# Designing a minibinder against a four helix bundle protein

The target is a four helix bundle protein from an Actinomycetota bacterium.

Target sequence: MATARYKDSDLVLALTQVAQISSGLLSVAKYDSLRTVDQPSSALIVQRMGSWGAALTAAGLASNQSSRSYRRKFEPADAVRWTKKYLATTAKPSYQEFSQWLQQQPDAPSAQTCRNLAGSWQALIKKAKN

Starting binder sequence: SEAFFDFITNSMADWNARNSPNEEEFEKHAISGALQHSIIKELYEKNPRMREIMELLASGDLTEEQEDKFLAELHKEIIKVRDARQ

Predicted complex (target, then binder):
């Protein structure tokens, strides 16, 4: 097996060594750009450890992959923009219909996300009518 | 942003690992994370369908099944760009 070159401890050491010379969260891209030829590839690390997030956790490094916390977040303006699109389709808006309509739209946030960003359904509607 | 592309690249690396049963063959032919990141940026800029997929992957609104299907589609396009660059 070609992976006999590296013990699990070698993988963790390589991650910590590269993390020391990078800034912010250590990505697959940063790791592979900074690693030496004597250090394992990110592909080997991920395959051996199950995921990039699991590998970072094993090395004691911060990760946002396993929590999904780093996913692109919608901003309040996005919520208003989508609500304006919905209002253009109906004269009699409702939150339940808005939710069903959003589920049919590509790249749209959930209705709950829109409501949370505006504070309430009423606040969202008010902002969207301005 | 760099963090957005890092997230997509990390997700793709995870998908690649779980969809390659041959550990020795996978490592030898695996695309560098840096190269994948570069290709992902190009696809985001030039390919409206791939841009849509990347935004969906980052949305937090996908099931695991939907996520795997979109990552598989992205993988095919990454391979096409890699092969075209050679």
């Amino acid at each position: 097996m070609a992976t006999a070159r590296y013990k699990d401890s070698d993988l963790v050491l390589a991650l910590t060594q590269v993390a020391q010379i990078s800034s912010g969260l250590l990505s697959v891209a940063k790791y592979d750009s900074l690693r030496t030829v004597d250090q394992p590839s990110s592909a080997l690390i991920v395959q051996r450890m199950g995921s990039w997030g699991a590998a970072l956790t094993a090395a004691g490094l911060a990760s946002n992959q396993s929590s999904r916390s780093y996913r692109r977040k919608f901003e309040p303006a996005d919520a208003v923009r989508w609500t304006k699109k919905y209002l253009a389709t109906t004269a009699k808006p409702s939150y339940q219909e808005f939710s069903q309509w959003l589920q049919q739209q590509p790249d749209a946030p959930s209705a709950q996300t829109c409501r949370n960003l505006a504070g309430s359904w009423q606040a969202l509607i008010k902002k969207a009518k301005n | 942003s760099e963090a957005f592309f890092d997230f997509i690249t990390n997700s793709m690396a995870d998908w690649n690992a779980r969809n390659s049963p041959n550990e020795e063959e996978f490592e030898k032919h695996a695309i560098s994370g840096a190269l994948q990141h570069s290709i992902i940026k190009e696809l985001y800029e030039k390919n409206p369908r791939m841009r849509e997929i990347m935004e969906l992957l980052a949305s937090g609104d996908l099931t695991e099944e939907q996520e795997d299907k979109f990552l598989a589609e992205l993988h095919k396009e990454i391979i096409k760009v890699r092969d075209a660059r050679q």

All structures here are computer models, and the binding outcomes are predicted from them rather than measured.

## Helices 1 and 2 of the binder

What does A17->E do to binding?

It is predicted to weaken binding sharply, so the starting design remains the baseline. The binder's A17, in helix 1, rests against the target's V46 and Q47, while the mutant yields no reliable model of the complex. A long, charged side chain probably fits poorly where a methyl group meets the target.

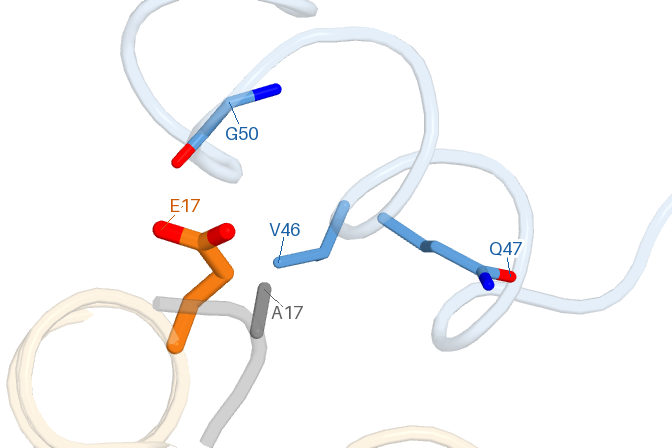
A17->E beside the target's V46, Q47 and G50, with the old side chain gray, the new one orange and target residues blue. In every panel, a dashed line is a polar contact in that particular model; the discussion ignores those that don't recur across predictions.

Is the mutant with F7->H, F26->R and S32->T likely to gain or lose affinity?

It is predicted to lose affinity and is dropped. In helix 1, F7 lies against the target's Q65 and R71, whereas histidine only grazes Q65. In helix 2, R26 hydrogen bonds to the target's Q47 but gives up the contact with A43, and loop position 32 stays marginal. The binder shifts, and its N10 loses a hydrogen bond to the target's Q65. Losing two aromatic rings may be the cost.

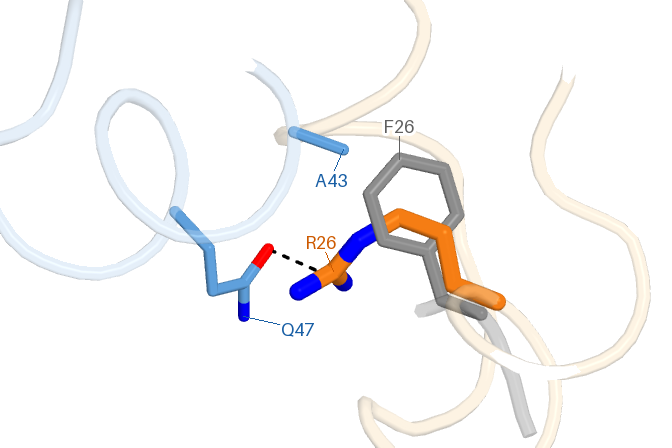
F26->R with the target's A43 and Q47.

Weaker or stronger: the binder with F26->V?

Stronger, by prediction, and this mutant becomes the baseline. Valine keeps phenylalanine's contacts with the target's A43 and Q47. The binder's T9 now meets the target's V28, although its F7 loses a backbone hydrogen bond to Q65. A compact nonpolar group may let helix 2 settle more comfortably.

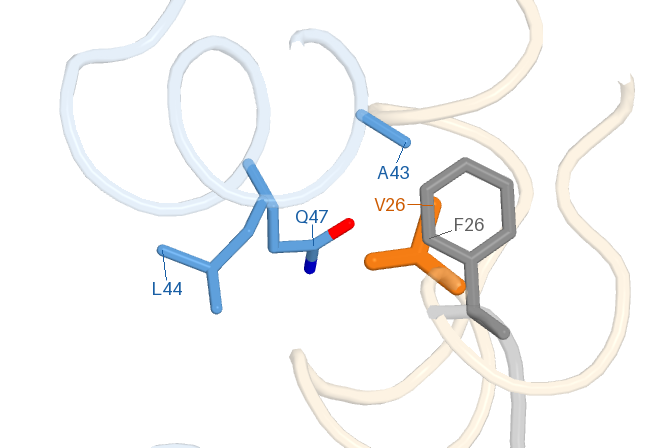
F26->V with the target's A43, L44 and Q47.

What do N10->D and S11->K do to binding?

They strengthen predicted binding, and both join the baseline. In helix 1, D10 keeps asparagine's hydrogen bond to the target's V28 backbone and its contacts with V28 and W52, trading Q65 for S27 as the binder shifts. S11 only brushes the target's Q65, and K11 has no stable partner. Position 10 looks the likelier contributor, but neither mutation is tested alone.

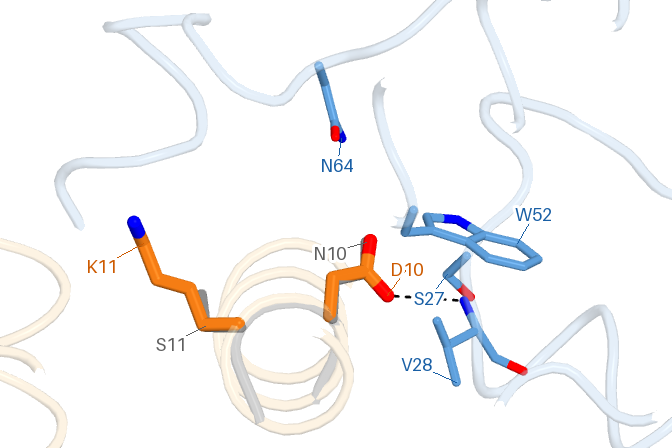
N10->D and S11->K with the target's S27, V28, W52 and N64.

Are M12->P and E27->R likely to raise or lower affinity?

They are predicted to lower it greatly and are discarded, with no dependable binding arrangement emerging. The binder's M12 has no lasting target contact, but proline lacks the backbone NH that a helix needs and may disrupt helix 1. Arginine also reverses the charge at position 27, which lies against the target's L44.

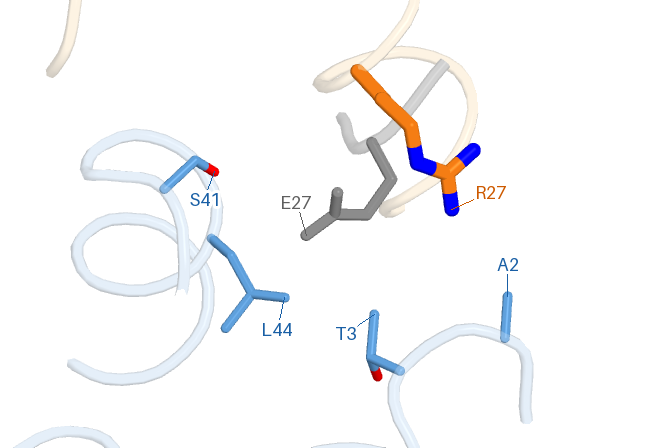
E27->R with the target's A2, T3, S41 and L44.

## Helix 3 and the target's A29 and S33

Weaker or stronger: the binder with A34->T, H37->W and M54->I?

Stronger in the model, and all three enter the baseline. T34 keeps alanine's contact with the target's S33 and adds hydrogen bonds to the backbone of A29 and S33. W37 lies against the target's A29, as histidine does, but with a broader ring. Position 54, in helix 4, makes no consistent contact either way. The binder shifts, bringing its F7 against the target's S69. The new hydrogen bonds are a plausible explanation, though the three mutations share the credit.

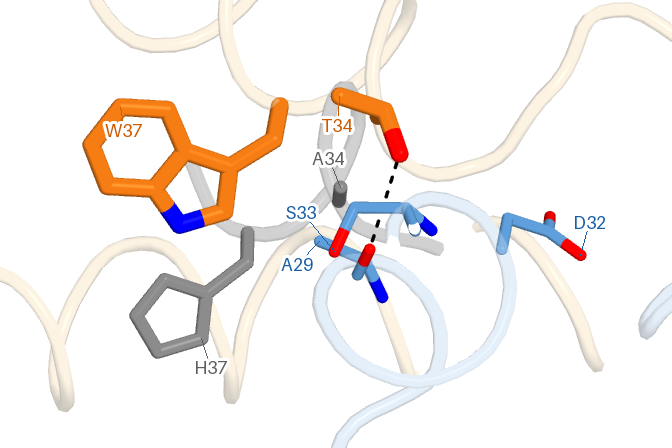
A34->T and H37->W with the target's A29, D32 and S33.

## Around binder position 27

What do D14->V, N22->S and E27->H do to binding?

They weaken it greatly in the prediction, so the baseline stands. In helix 1, valine still touches the target's S51 but cannot make D14's hydrogen bond to the W52 backbone, and the binder's D10 loses contact with W52 too. H27 trades the target's T3 for P40 and a hydrogen bond to S41, while loop position 22 stays peripheral. The losses at W52 probably outweigh the gains.

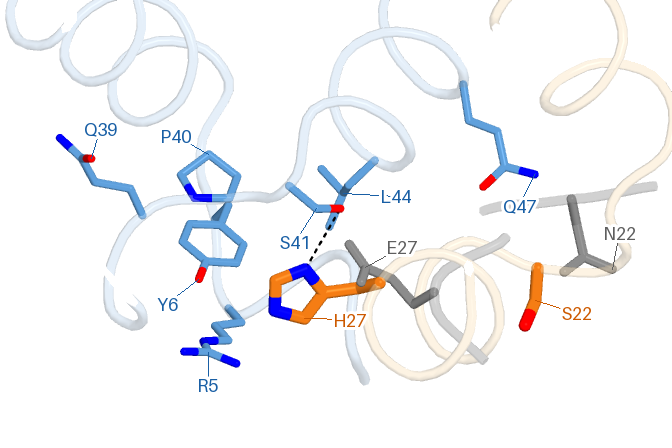
E27->H and N22->S with the target's R5, Y6, Q39, P40, S41, L44 and Q47.

Is the mutant with D14->Q, E27->Q and T34->N likely to gain or lose affinity?

It is expected to lose affinity and is set aside. Q27 reaches more of the target, hydrogen bonding to Q39 and S41. However, Q14 bonds to the target's G50 backbone instead of W52, the binder's D10 again leaves W52, and N34 lacks threonine's backbone hydrogen bonds. Extra contacts at position 27 apparently cannot make up for these.

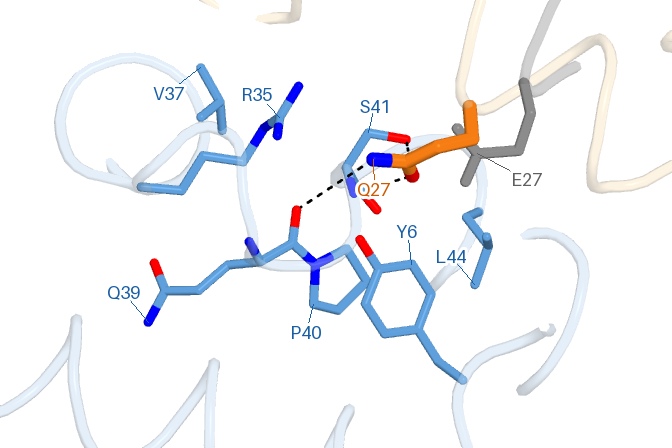
E27->Q with the target's Y6, R35, V37, Q39, P40, S41 and L44.

Weaker or stronger: the binder with E27->D and R51->E?

Neither: predicted binding holds steady, and the baseline is unchanged. E27 rests against the target's T3 and L44, while the shorter aspartate only skims S41 and L44. In helix 4, position 51 loses a faint contact with the target's Q103. Neither side chain seems essential.

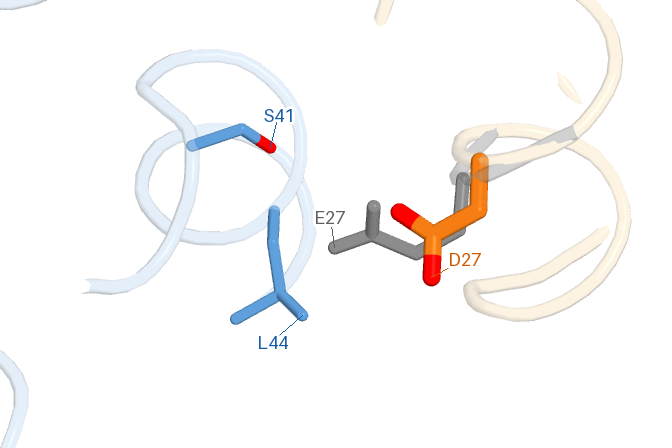
E27->D with the target's S41 and L44.

## Helices 1 and 2 and the loops

What do D6->Q and N22->S do to binding?

They weaken modelled binding and are not kept. In helix 1, D6 hydrogen bonds to the target's S27, whereas Q6 touches S27 and K30 without that bond. Position 22 just brushes the target's Q47 either way, making the lost hydrogen bond the likelier cause.

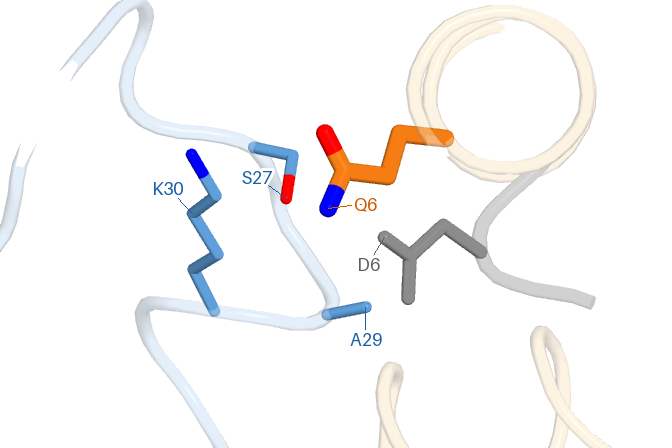
D6->Q with the target's S27, A29 and K30.

Are A13->L, E23->D and V26->Y likely to raise or lower affinity?

They are predicted to lower it steeply and are dropped, as no credible complex emerges. In the baseline, A13 meets the target's V28, V26 meets A43 and Q47, and E23 forms a salt bridge with R48. Leucine and tyrosine may crowd their sites, while aspartate may fall short of that arginine.

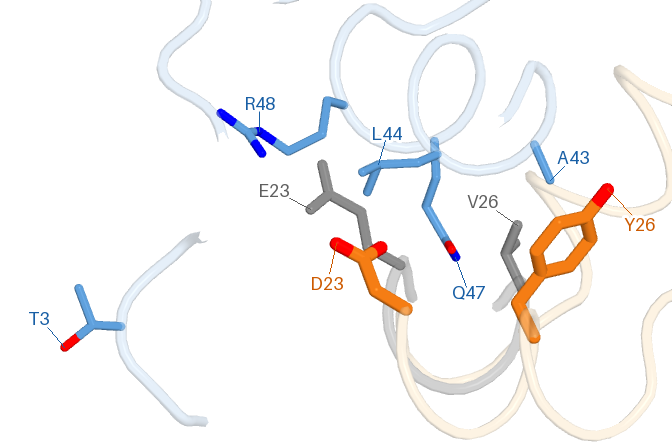
E23->D and V26->Y with the target's T3, A43, L44, Q47 and R48.

Weaker or stronger: the binder with S20->G, S32->N and D61->F?

Neither, by prediction, so the baseline stays. All three sit in loops, and positions 20 and 32 have at most fleeting contacts. Unlike aspartate, F61 reaches the target's E75, P76 and L117. The binder shifts, and its F7 and V26 trade partners, so gains and losses may cancel.

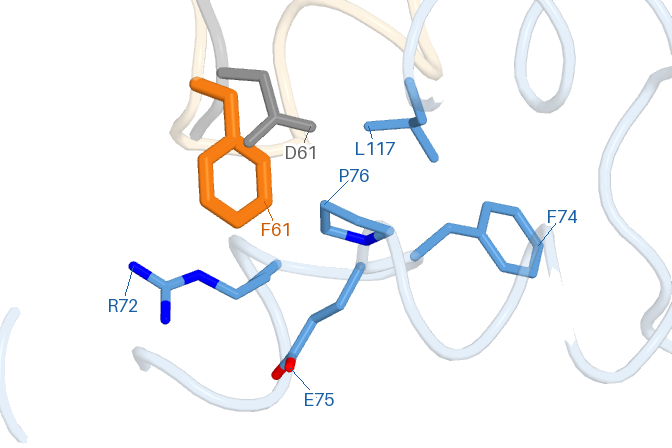
D61->F with the target's R72, F74, E75, P76 and L117.

What do S1->R and K11->Y do to binding?

They are predicted to weaken it and are left behind. The binder's S1 grazes the target's D107, but R1 sits near the target's K73, where like charges may repel. Y11 loses lysine's faint contacts with the target's S67 and R68, and the binder shifts. Either mutation could be responsible.

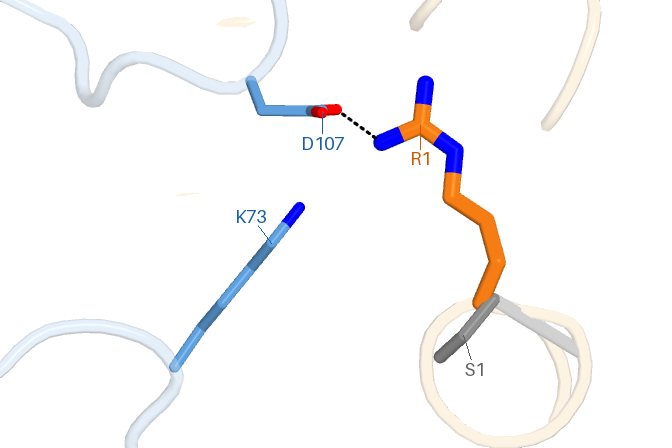
S1->R with the target's K73 and D107.

Is the mutant with S1->I and E23->D likely to gain or lose affinity?

It is expected to lose affinity, and the baseline remains. I1 has no persistent contact. In helix 2, E23 lies against the target's T3, L44, Q47 and R48, but aspartate, one carbon shorter, only brushes Q47 and loses the salt bridge to R48. That lost reach probably explains the decline.

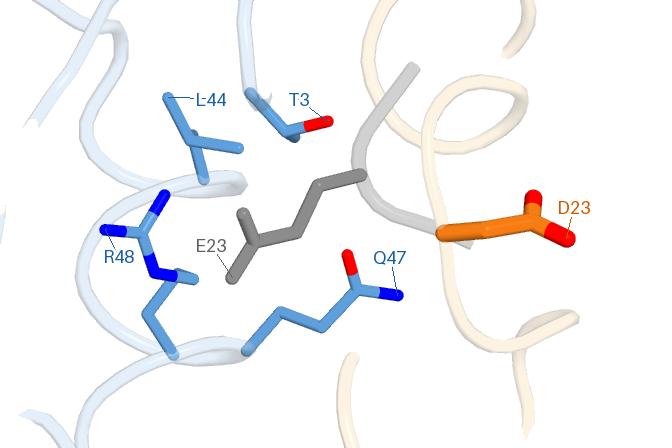
E23->D with the target's T3, L44, Q47 and R48.

Weaker or stronger: the binder with E2->Q, A13->K and A17->L?

Much weaker in the prediction, with no trustworthy complex, so none is kept. The binder's E2 hardly reaches the target's K30, but A13 and A17 sit against its V28 and V46. Larger side chains here probably hold helix 1 away from the target, consistent with the earlier mutants at both positions.

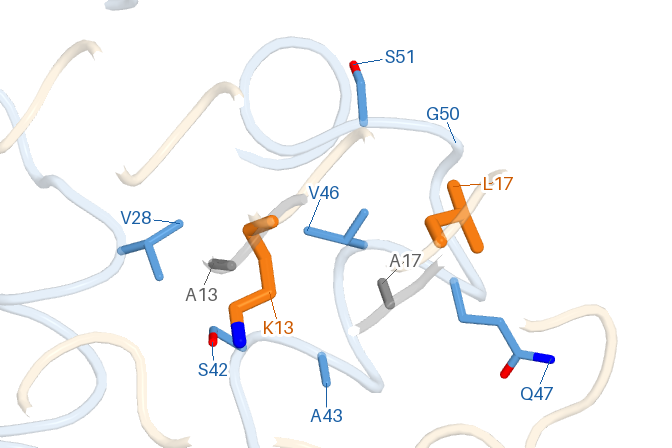
A13->K and A17->L with the target's V28, S42, A43, V46, Q47, G50 and S51.

What do K11->Y and D14->Q do to binding?

They weaken predicted binding and are not adopted. Y11 only grazes the target's R71. Q14 again exchanges the hydrogen bond to the target's W52 backbone for one to G50, and the shifted binder's D10 loses W52. This recurring loss points to position 14, although both mutants with Y11 also fall behind.

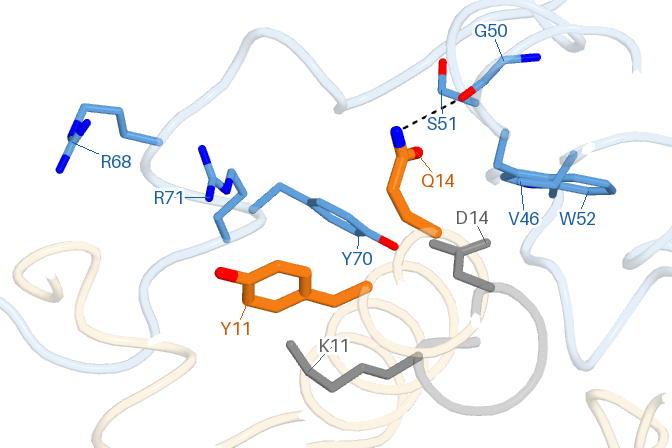
D14->Q and K11->Y with the target's V46, G50, S51, W52, R68, Y70 and R71.

## Helix 3 and the preceding loop

Are S32->K and T34->L likely to raise or lower affinity?

They are predicted to lower it, so the baseline holds. The binder's K32 makes fuller contact with the target's D32 than serine does, but forms no salt bridge. L34 only skims the target's A29 and S33, without threonine's hydrogen bonds. Together with the asparagine mutant, this suggests that the hydroxyl matters.

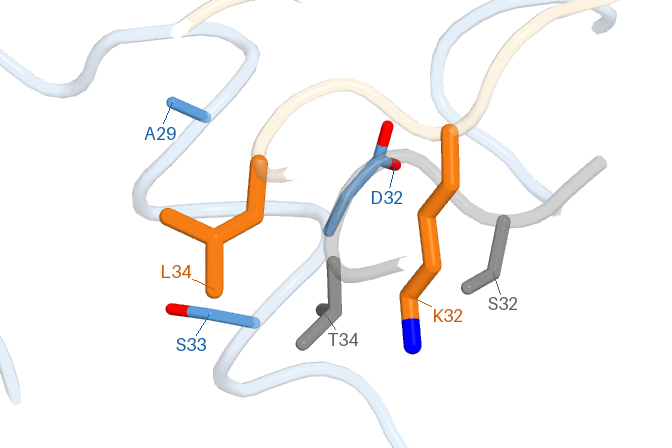
T34->L and S32->K with the target's A29, D32 and S33.

## What this target wants from a binder

The best design carries N10->D, S11->K, F26->V, A34->T, H37->W and M54->I. It is predicted to bind far better than the starting design, with a confidently modelled interface.

Final binder sequence: SEAFFDFITDKMADWNARNSPNEEEVEKHAISGTLQWSIIKELYEKNPRMREIIELLASGDLTEEQEDKFLAELHKEIIKVRDARQ

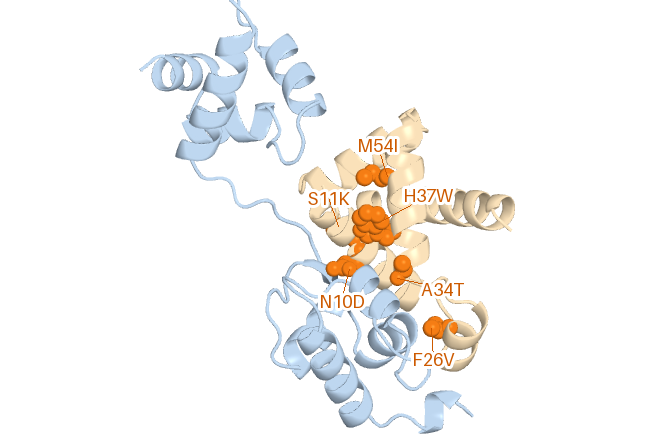
The whole final complex, with the target pale blue, the binder pale orange and side chains that differ from the start as orange spheres.

In helix 1, the predictions favor short polar side chains that hydrogen bond to the target: D6 to S27, D10 to the V28 backbone and D14 to the W52 backbone. They also favor an aromatic F7 beside the target's S69 and Y70, and small alanines at 13 and 17 against its V28 and V46.

In helix 2, they favor a glutamate at 23, long enough to reach the target's R48, and a compact valine at 26 against its A43 and Q47. In helix 3, they favor T34, bonded to the target's backbone at A29 and S33, with W37 against its A29.

Most mutations come in groups, so these preferences are largely inferred. The predictions argue against bulk at 13, 17 or 26, proline within helix 1, a shorter side chain at 23, and giving up the hydrogen bonds at 6, 14 or 34 for extra contacts elsewhere.